# A minibinder on the strands of a Kelch-like protein

The surface this binder covers is mostly β-strand, part of a Kelch-like protein from Megamimivirinae. It offers aromatic and aliphatic side chains, some exposed backbone and several basic residues. The 63-residue binder meets it with two helices and the loop between them.

Target sequence: MSQFDATKLLKNYQTKKINFEPYLKCSKLKKYKHISKKNFDKLQPNKTYIKYIKNEDLYQDKNYDKHIRCGGILINGGYFIHDKFYASDNTDKWTHLLLKFVPFPTIIETENGIDEINEYENHIFTIKISNYHLFYRFFNKN

Starting binder: MTEEELVDQYFEQYHETLRAKGLYQDPDNLEGVLSEAEIAEVTRLAAEAVARARAALREWRAQ

This is the structural model for those sequences.
Amino acid sequence: MSQFDATKLLKNYQTKKINFEPYLKCSKLKKYKHISKKNFDKLQPNKTYIKYIKNEDLYQDKNYDKHIRCGGILINGGYFIHDKFYASDNTDKWTHLLLKFVPFPTIIETENGIDEINEYENHIFTIKISNYHLFYRFFNKN
Amino acid sequence: MTEEELVDQYFEQYHETLRAKGLYQDPDNLEGVLSEAEIAEVTRLAAEAVARARAALREWRAQ
């Protein structure tokens, strides 16, 4: 009972398809999608917002919104340890993302709607992917 | 040693380099403000860490 196996937790997450709908309904994740092994290669540096939830925060309570971290803009920096020449299904080799901090957005209304965010250049940091559940959204669709 | 552990060593070296330069920012406690030049330097160092990790991984797999 005292030995908690993070590998087993991650495996259960992958095989059971954890239900993220309560998180995805939060305003902080409006228009966001969960990042899975299938869609890591769809991420576009400098065109993608990343938000995340710490593994240890998942399922702790129903304060879903409080657990969603601001994250940032995915920076070009090659956290893709995947090698496209070797086209492997083994995406477990993705280890880190470099992010430029974006606080929760300042909403700017335009004729086309809401979703513009002013970029902030104050912070840049790396997260280890295995510690988080990740969500993404591309920049404005024009 | 696993491939992930090998890669982690290069990212740990990268983090240590950032700390030595005063450029490291903890994702759980963002403090300080980096200039545009400093952000560019972190970005460059990250690209170097990825390149070194990839090179090491290729050599490791060739054994």

Every structure and binding verdict here comes from a computed prediction of the interface, with nothing measured. Each candidate is built on the best design so far and compared with it.

## 1. Q13->G and A20->R

The binder is altered by Q13->G and A20->R, at helix 1 positions with no lasting target contact. Its predicted grip is thereby greatly loosened, and no reliable bound arrangement emerges. The contacts don't explain this, though glycine may destabilize the helix.

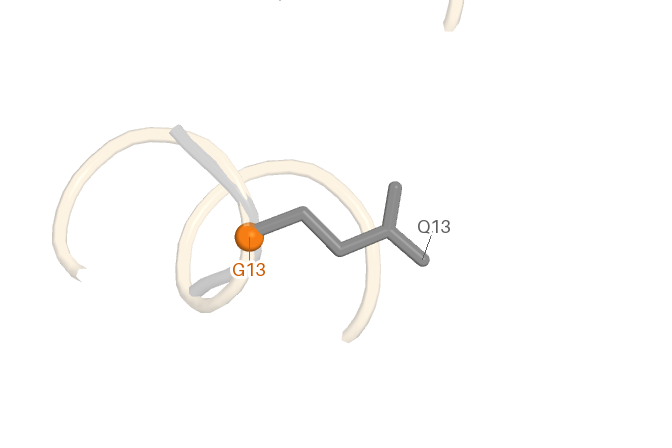
Q13->G is laid onto the earlier pose with no target residue near enough to draw; close-ups show old side chains gray, new ones orange and target residues blue. Only one of the repeated predictions is pictured each time, with dashes for its possible hydrogen bonds; only those that persist from model to model count as bonds in the text.

## 2. L30->F and A46->I

Binder L30, in the loop, rests against target F101, H123 and F125, while A46 in helix 2 meets target L98. The computed verdict on L30->F with A46->I is sharply reduced binding. The binder cannot be placed with confidence; crowding is possible, but neither replacement can be singled out.

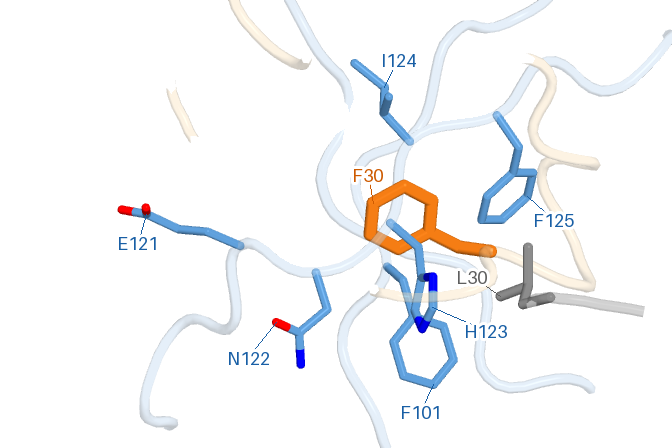
L30->F is overlaid on the earlier pose near target F101, H123 and F125.

## 3. P27->L and R61->D

P27->L replaces a loop proline lying on target F125 and I127, and R61->D changes a helix 2 residue with no steady partner. The pair strongly disfavors predicted binding, leaving no dependable pose. Proline's rigid ring may help shape the loop.

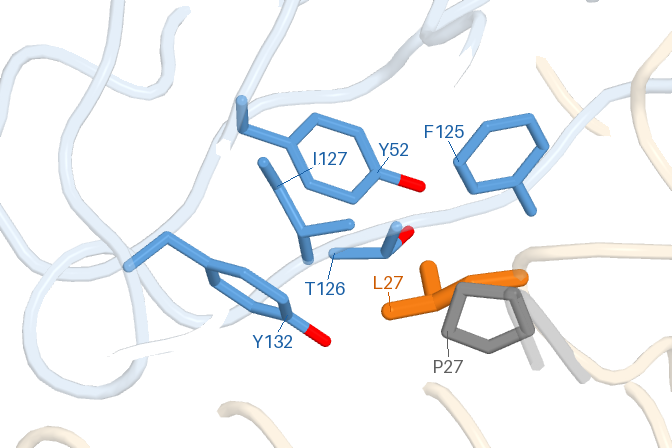
P27->L is overlaid on the earlier pose beside target F125 and I127.

## 4. Q25->T and L30->M

The loop is altered by Q25->T and L30->M. Q25 leans on target H123 and hydrogen-bonds to it and to the I124 backbone, while binder L30 covers the adjacent aromatic patch. The modelled grip becomes far looser, with no settled pose. Threonine is probably too short to make glutamine's bonds, though methionine may contribute.

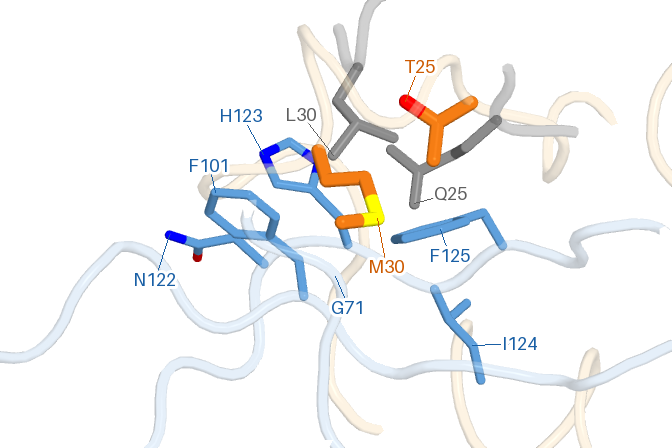
Q25->T and L30->M are overlaid on the earlier pose by target F101, H123, I124 and F125.

## 5. L34->R

Loop residue L34 pairs its backbone with that of target N122. The predicted verdict on L34->R is greatly reduced binding, without a trustworthy pose. Arginine could make the same backbone bond, so that contact doesn't account for the loss in this background.

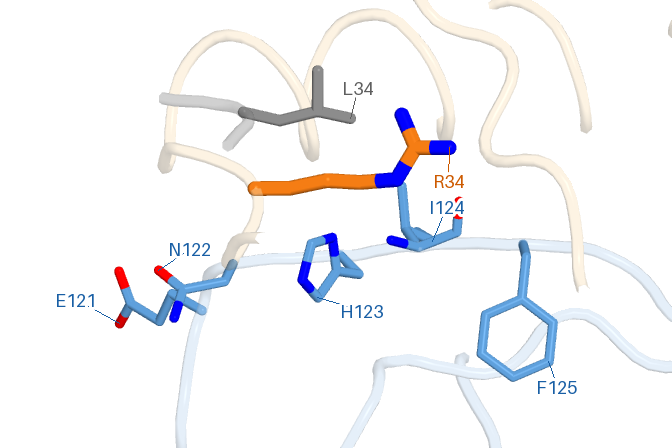
L34->R is overlaid on the earlier pose along target E121 through F125.

## 6. V33->S and E36->D

V33->S changes a loop residue that only grazes target N122, and E36->D shortens an unengaged side chain in helix 2. Together they favor predicted binding, and both are carried forward.

Binder S33 now hydrogen-bonds to the target N122 backbone. The binder's L34 backbone gains another bond to N122, and its D36 just reaches that residue. A better-anchored loop is the likely reason, although the replacements aren't tested separately.

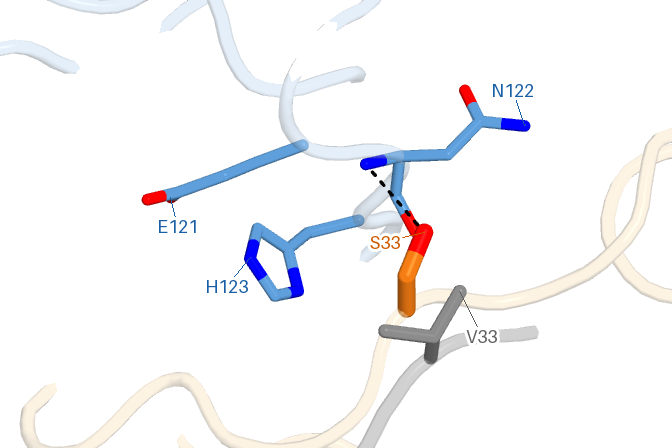
V33->S is shown with target E121, N122 and H123.

## 7. Y14->F and L34->R

The binder is altered by Y14->F, where helix 1 sits on target T126, and L34->R, where the loop backbone bonds to target N122. Its predicted grip tightens, making this the best design so far.

F14 keeps the T126 contact, R34 keeps the backbone pairing, and binder S33 now presses on target E121. Binder L30, G32 and A46 lose some hold on target F101, H123 and L98 respectively, so the contacts don't clearly explain the gain. Given candidate 5, arginine's effect seems to depend on the surrounding sequence.

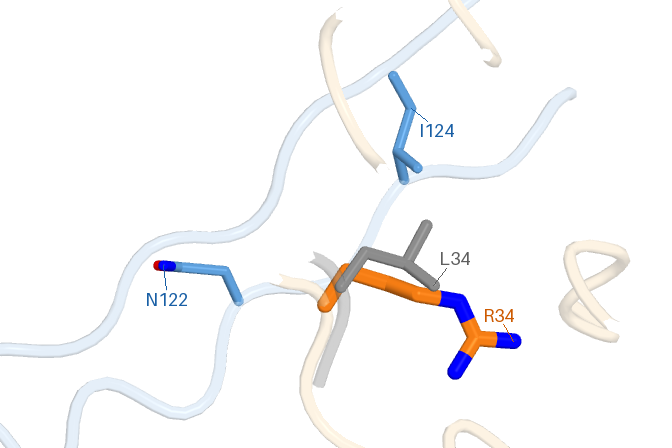
L34->R is shown with target N122 and I124.

## 8. D28->H and A46->L

Binder D28 forms a salt bridge from the loop to target K54, and binder A46 now just brushes target L98. The computed verdict on D28->H with A46->L is much weaker binding. No convincing pose remains; losing the charge pair is a plausible cause, as is a poor fit for leucine.

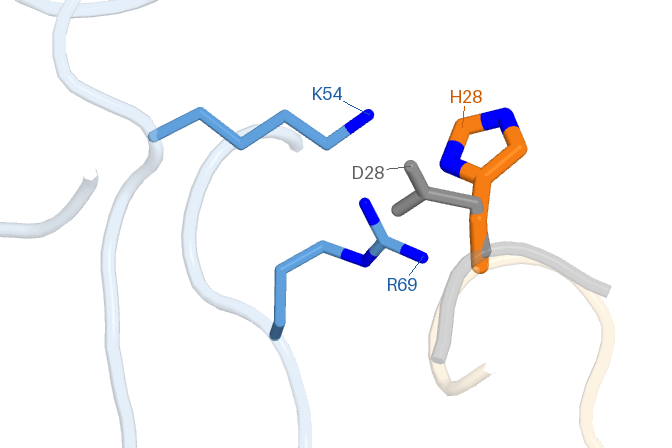
D28->H is overlaid on the earlier pose near target K54 and R69.

## 9. V7->G and S33->K

V7->G removes a helix 1 side chain resting on target Y79 and I81. S33->K replaces the serine that touches target E121 and bonds to the Y120 and N122 backbones. The combination heavily disfavors modelled binding and leaves the binder's position uncertain. Glycine may cost packing and helix stability, and lysine may fit the serine's niche badly.

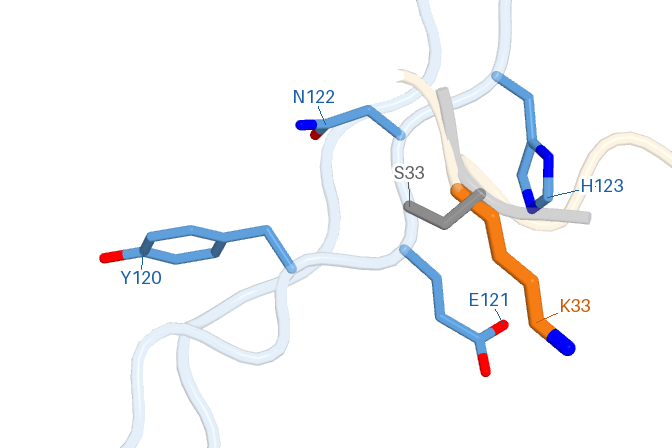
S33->K is overlaid on the earlier pose beside target Y120 through H123.

## 10. Q25->L and R34->Q

The loop is altered by Q25->L and R34->Q, at residues bonded to target H123 and I124, and to target N122, respectively. The predicted grip loosens drastically, with no reliable pose. Leucine's side chain cannot hydrogen-bond, which, with candidate 4, points to Q25 without isolating it.

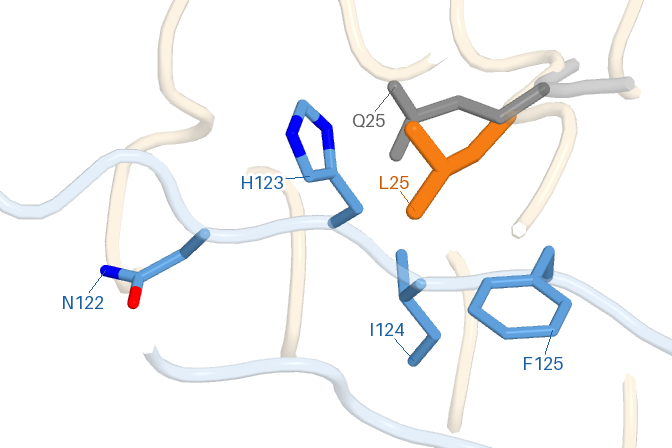
Q25->L is overlaid on the earlier pose near target H123 and I124.

## 11. V42->I and V50->I

On helix 2, V42 lies against target I124 and V50 skims target G78 and Y79. The modelled verdict on V42->I with V50->I is reduced binding.

I42 keeps its partner and I50 reaches target N76, G77 and G78, but binder E4 loses contact with target I81. The added bulk may shift how the helices sit.

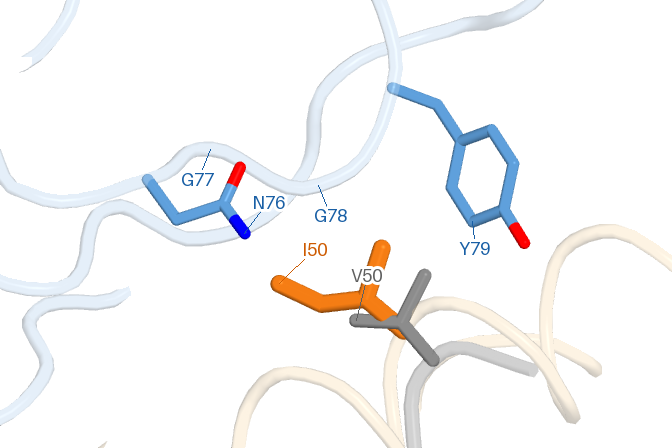
V50->I is shown with target N76 through Y79.

## 12. A46->F

A46->F enlarges the helix 2 alanine that scarcely reaches target L98. This replacement favors predicted binding and joins the best design so far.

The ring spreads over target N76, G77, G78, H96, L97, L98 and T126. Lacking side chains, the two glycines probably leave a shallow floor suited to a flat ring. Branched isoleucine and leucine may suit it less, but neither was tried alone. Elsewhere, binder V7 meets target F80, and binder L30 and G32 regain target F101 and H123.

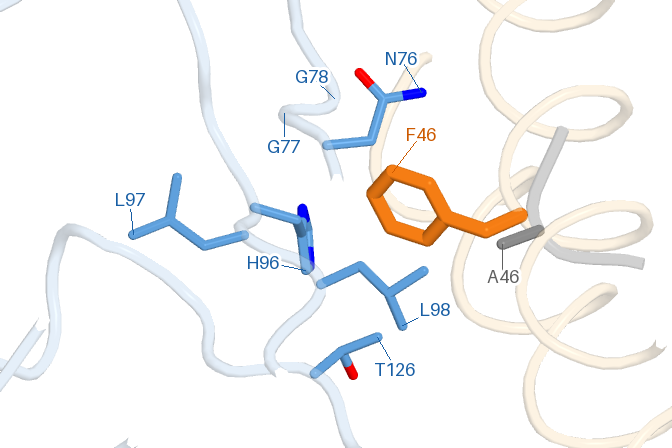
A46->F is shown with target N76 through G78, H96 through L98, and T126.

## 13. E31->Y and R58->T

The binder is altered by E31->Y, at a loop position grazing target H123, and R58->T, at a helix 2 position with no stable contact. Its predicted grip stays about the same, and neither is kept.

Y31 only brushes target E121 and H123, presumably burying little surface, and T58 stays unengaged.

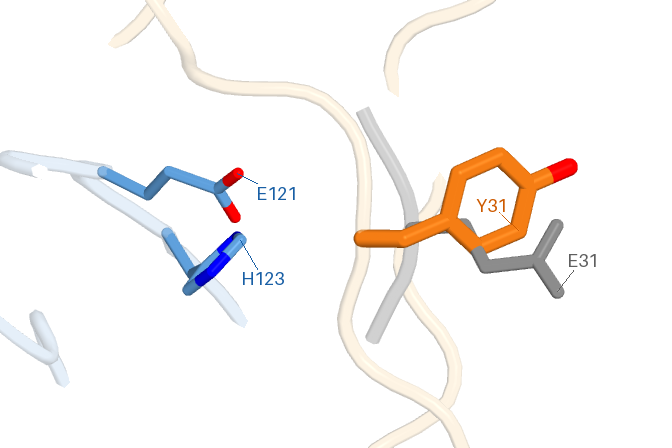
E31->Y is shown with target E121 and H123.

## 14. E3->F and D8->N

In helix 1, E3 lightly contacts target F80 and I81, and D8 forms a salt bridge with target K128. The computed verdict on E3->F with D8->N is essentially unchanged binding, so the pair is set aside.

F3 settles against target F80 and H82, while neutral N8 gives up the salt bridge. New packing may offset lost polar contacts.

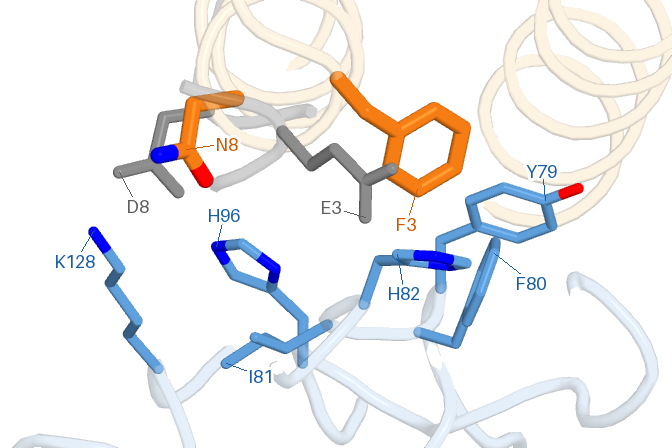
E3->F and D8->N are shown with target F80, H82, H96 and K128.

## 15. V50->L

V50->L lengthens a helix 2 residue in marginal contact with target G77, G78 and Y79. Its influence on predicted binding is roughly neutral, and valine stays.

L50 rests on target G78, but binder F11 loses that same contact and binder R54 loses its hydrogen bond to target Y79. It looks like an even trade.

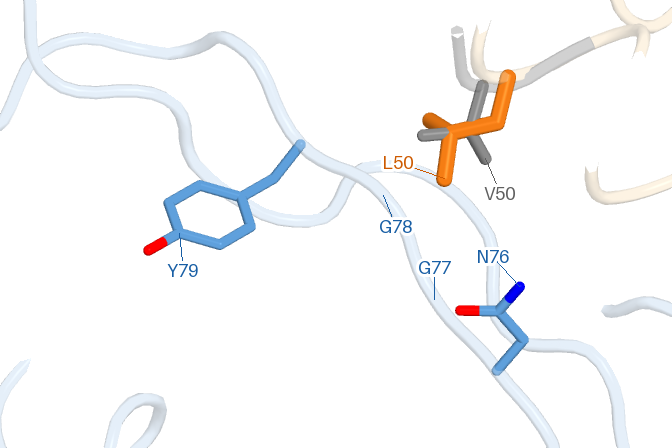
V50->L is shown with target N76 through Y79.

## 16. L30->F and R54->K

The binder is altered by L30->F, over target F101, H123 and F125, and by R54->K in helix 2, where arginine bonds to target Y79 and pairs with target D92. The modelled grip is about as it was, and neither is retained.

F30 covers the same patch, while the new lysine hardly reaches either partner. Phenylalanine's acceptance here suggests that candidate 2 suffered from A46->I or from its different background.

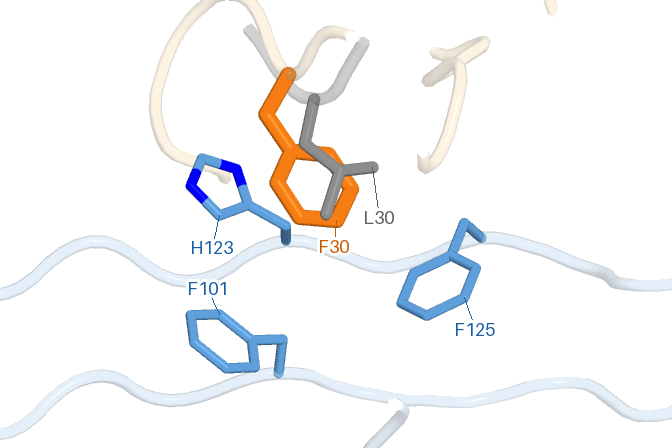
L30->F is shown with target F101, H123 and F125.

## 17. D28->Y and S33->Q

Binder D28 pairs with target K54, and binder S33 bonds to the target N122 backbone. The predicted verdict on D28->Y with S33->Q is reduced binding.

Y28 lies against target K54, R69 and Y132, hydrogen-bonding to the last. Q33 keeps the backbone bond and touches target E121. These additions may not repay the lost salt bridge, though glutamine could share the blame.

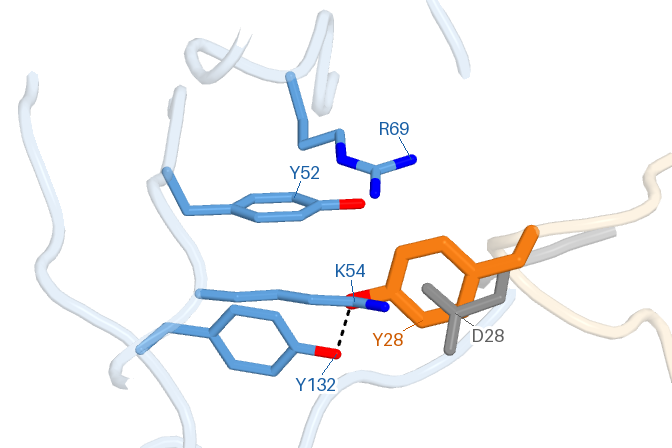
D28->Y is shown with target Y52, K54, R69 and Y132.

## What this target wants from a binder

The best design overall is candidate 12, carrying Y14->F, V33->S, L34->R, E36->D and A46->F. It is predicted to bind far better than the start, with a confidently modelled interface.

Final binder: MTEEELVDQYFEQFHETLRAKGLYQDPDNLEGSRSDAEIAEVTRLFAEAVARARAALREWRAQ

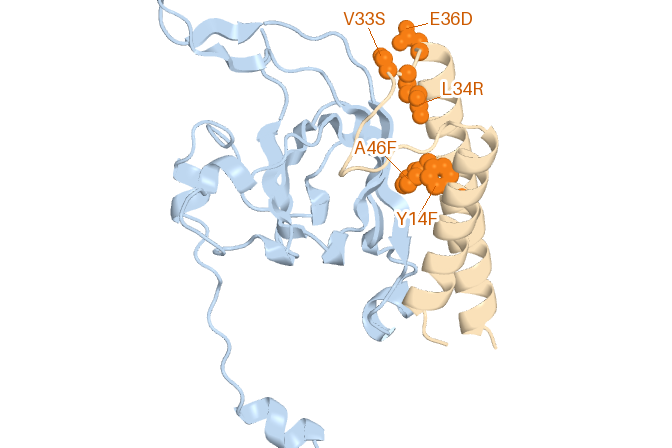
The final complex shows the target pale blue, the binder pale orange, and side chains changed from the start as orange spheres.

The predictions favor a loop fastened along target N122 to I127. That means glutamine at binder position 25, a small hydrogen-bonding serine at 33, backbone bonds from 32 and 34, proline at 27, and leucine or phenylalanine at 30.

On the helices, they favor a flat aromatic ring at 46, the only gain traced to a single replacement. Hydrophobic binder residues 7, 11, 14, 39, 42 and 57 supply further packing. Acidic side chains at 4 and 8 meet target K128, and one at 28 meets target K54.

Extra bulk at binder position 50 brings no predicted benefit. Glycine in helix 1 and replacement of Q25, P27 or D28 look best avoided, with the caution that each was tested only alongside another change.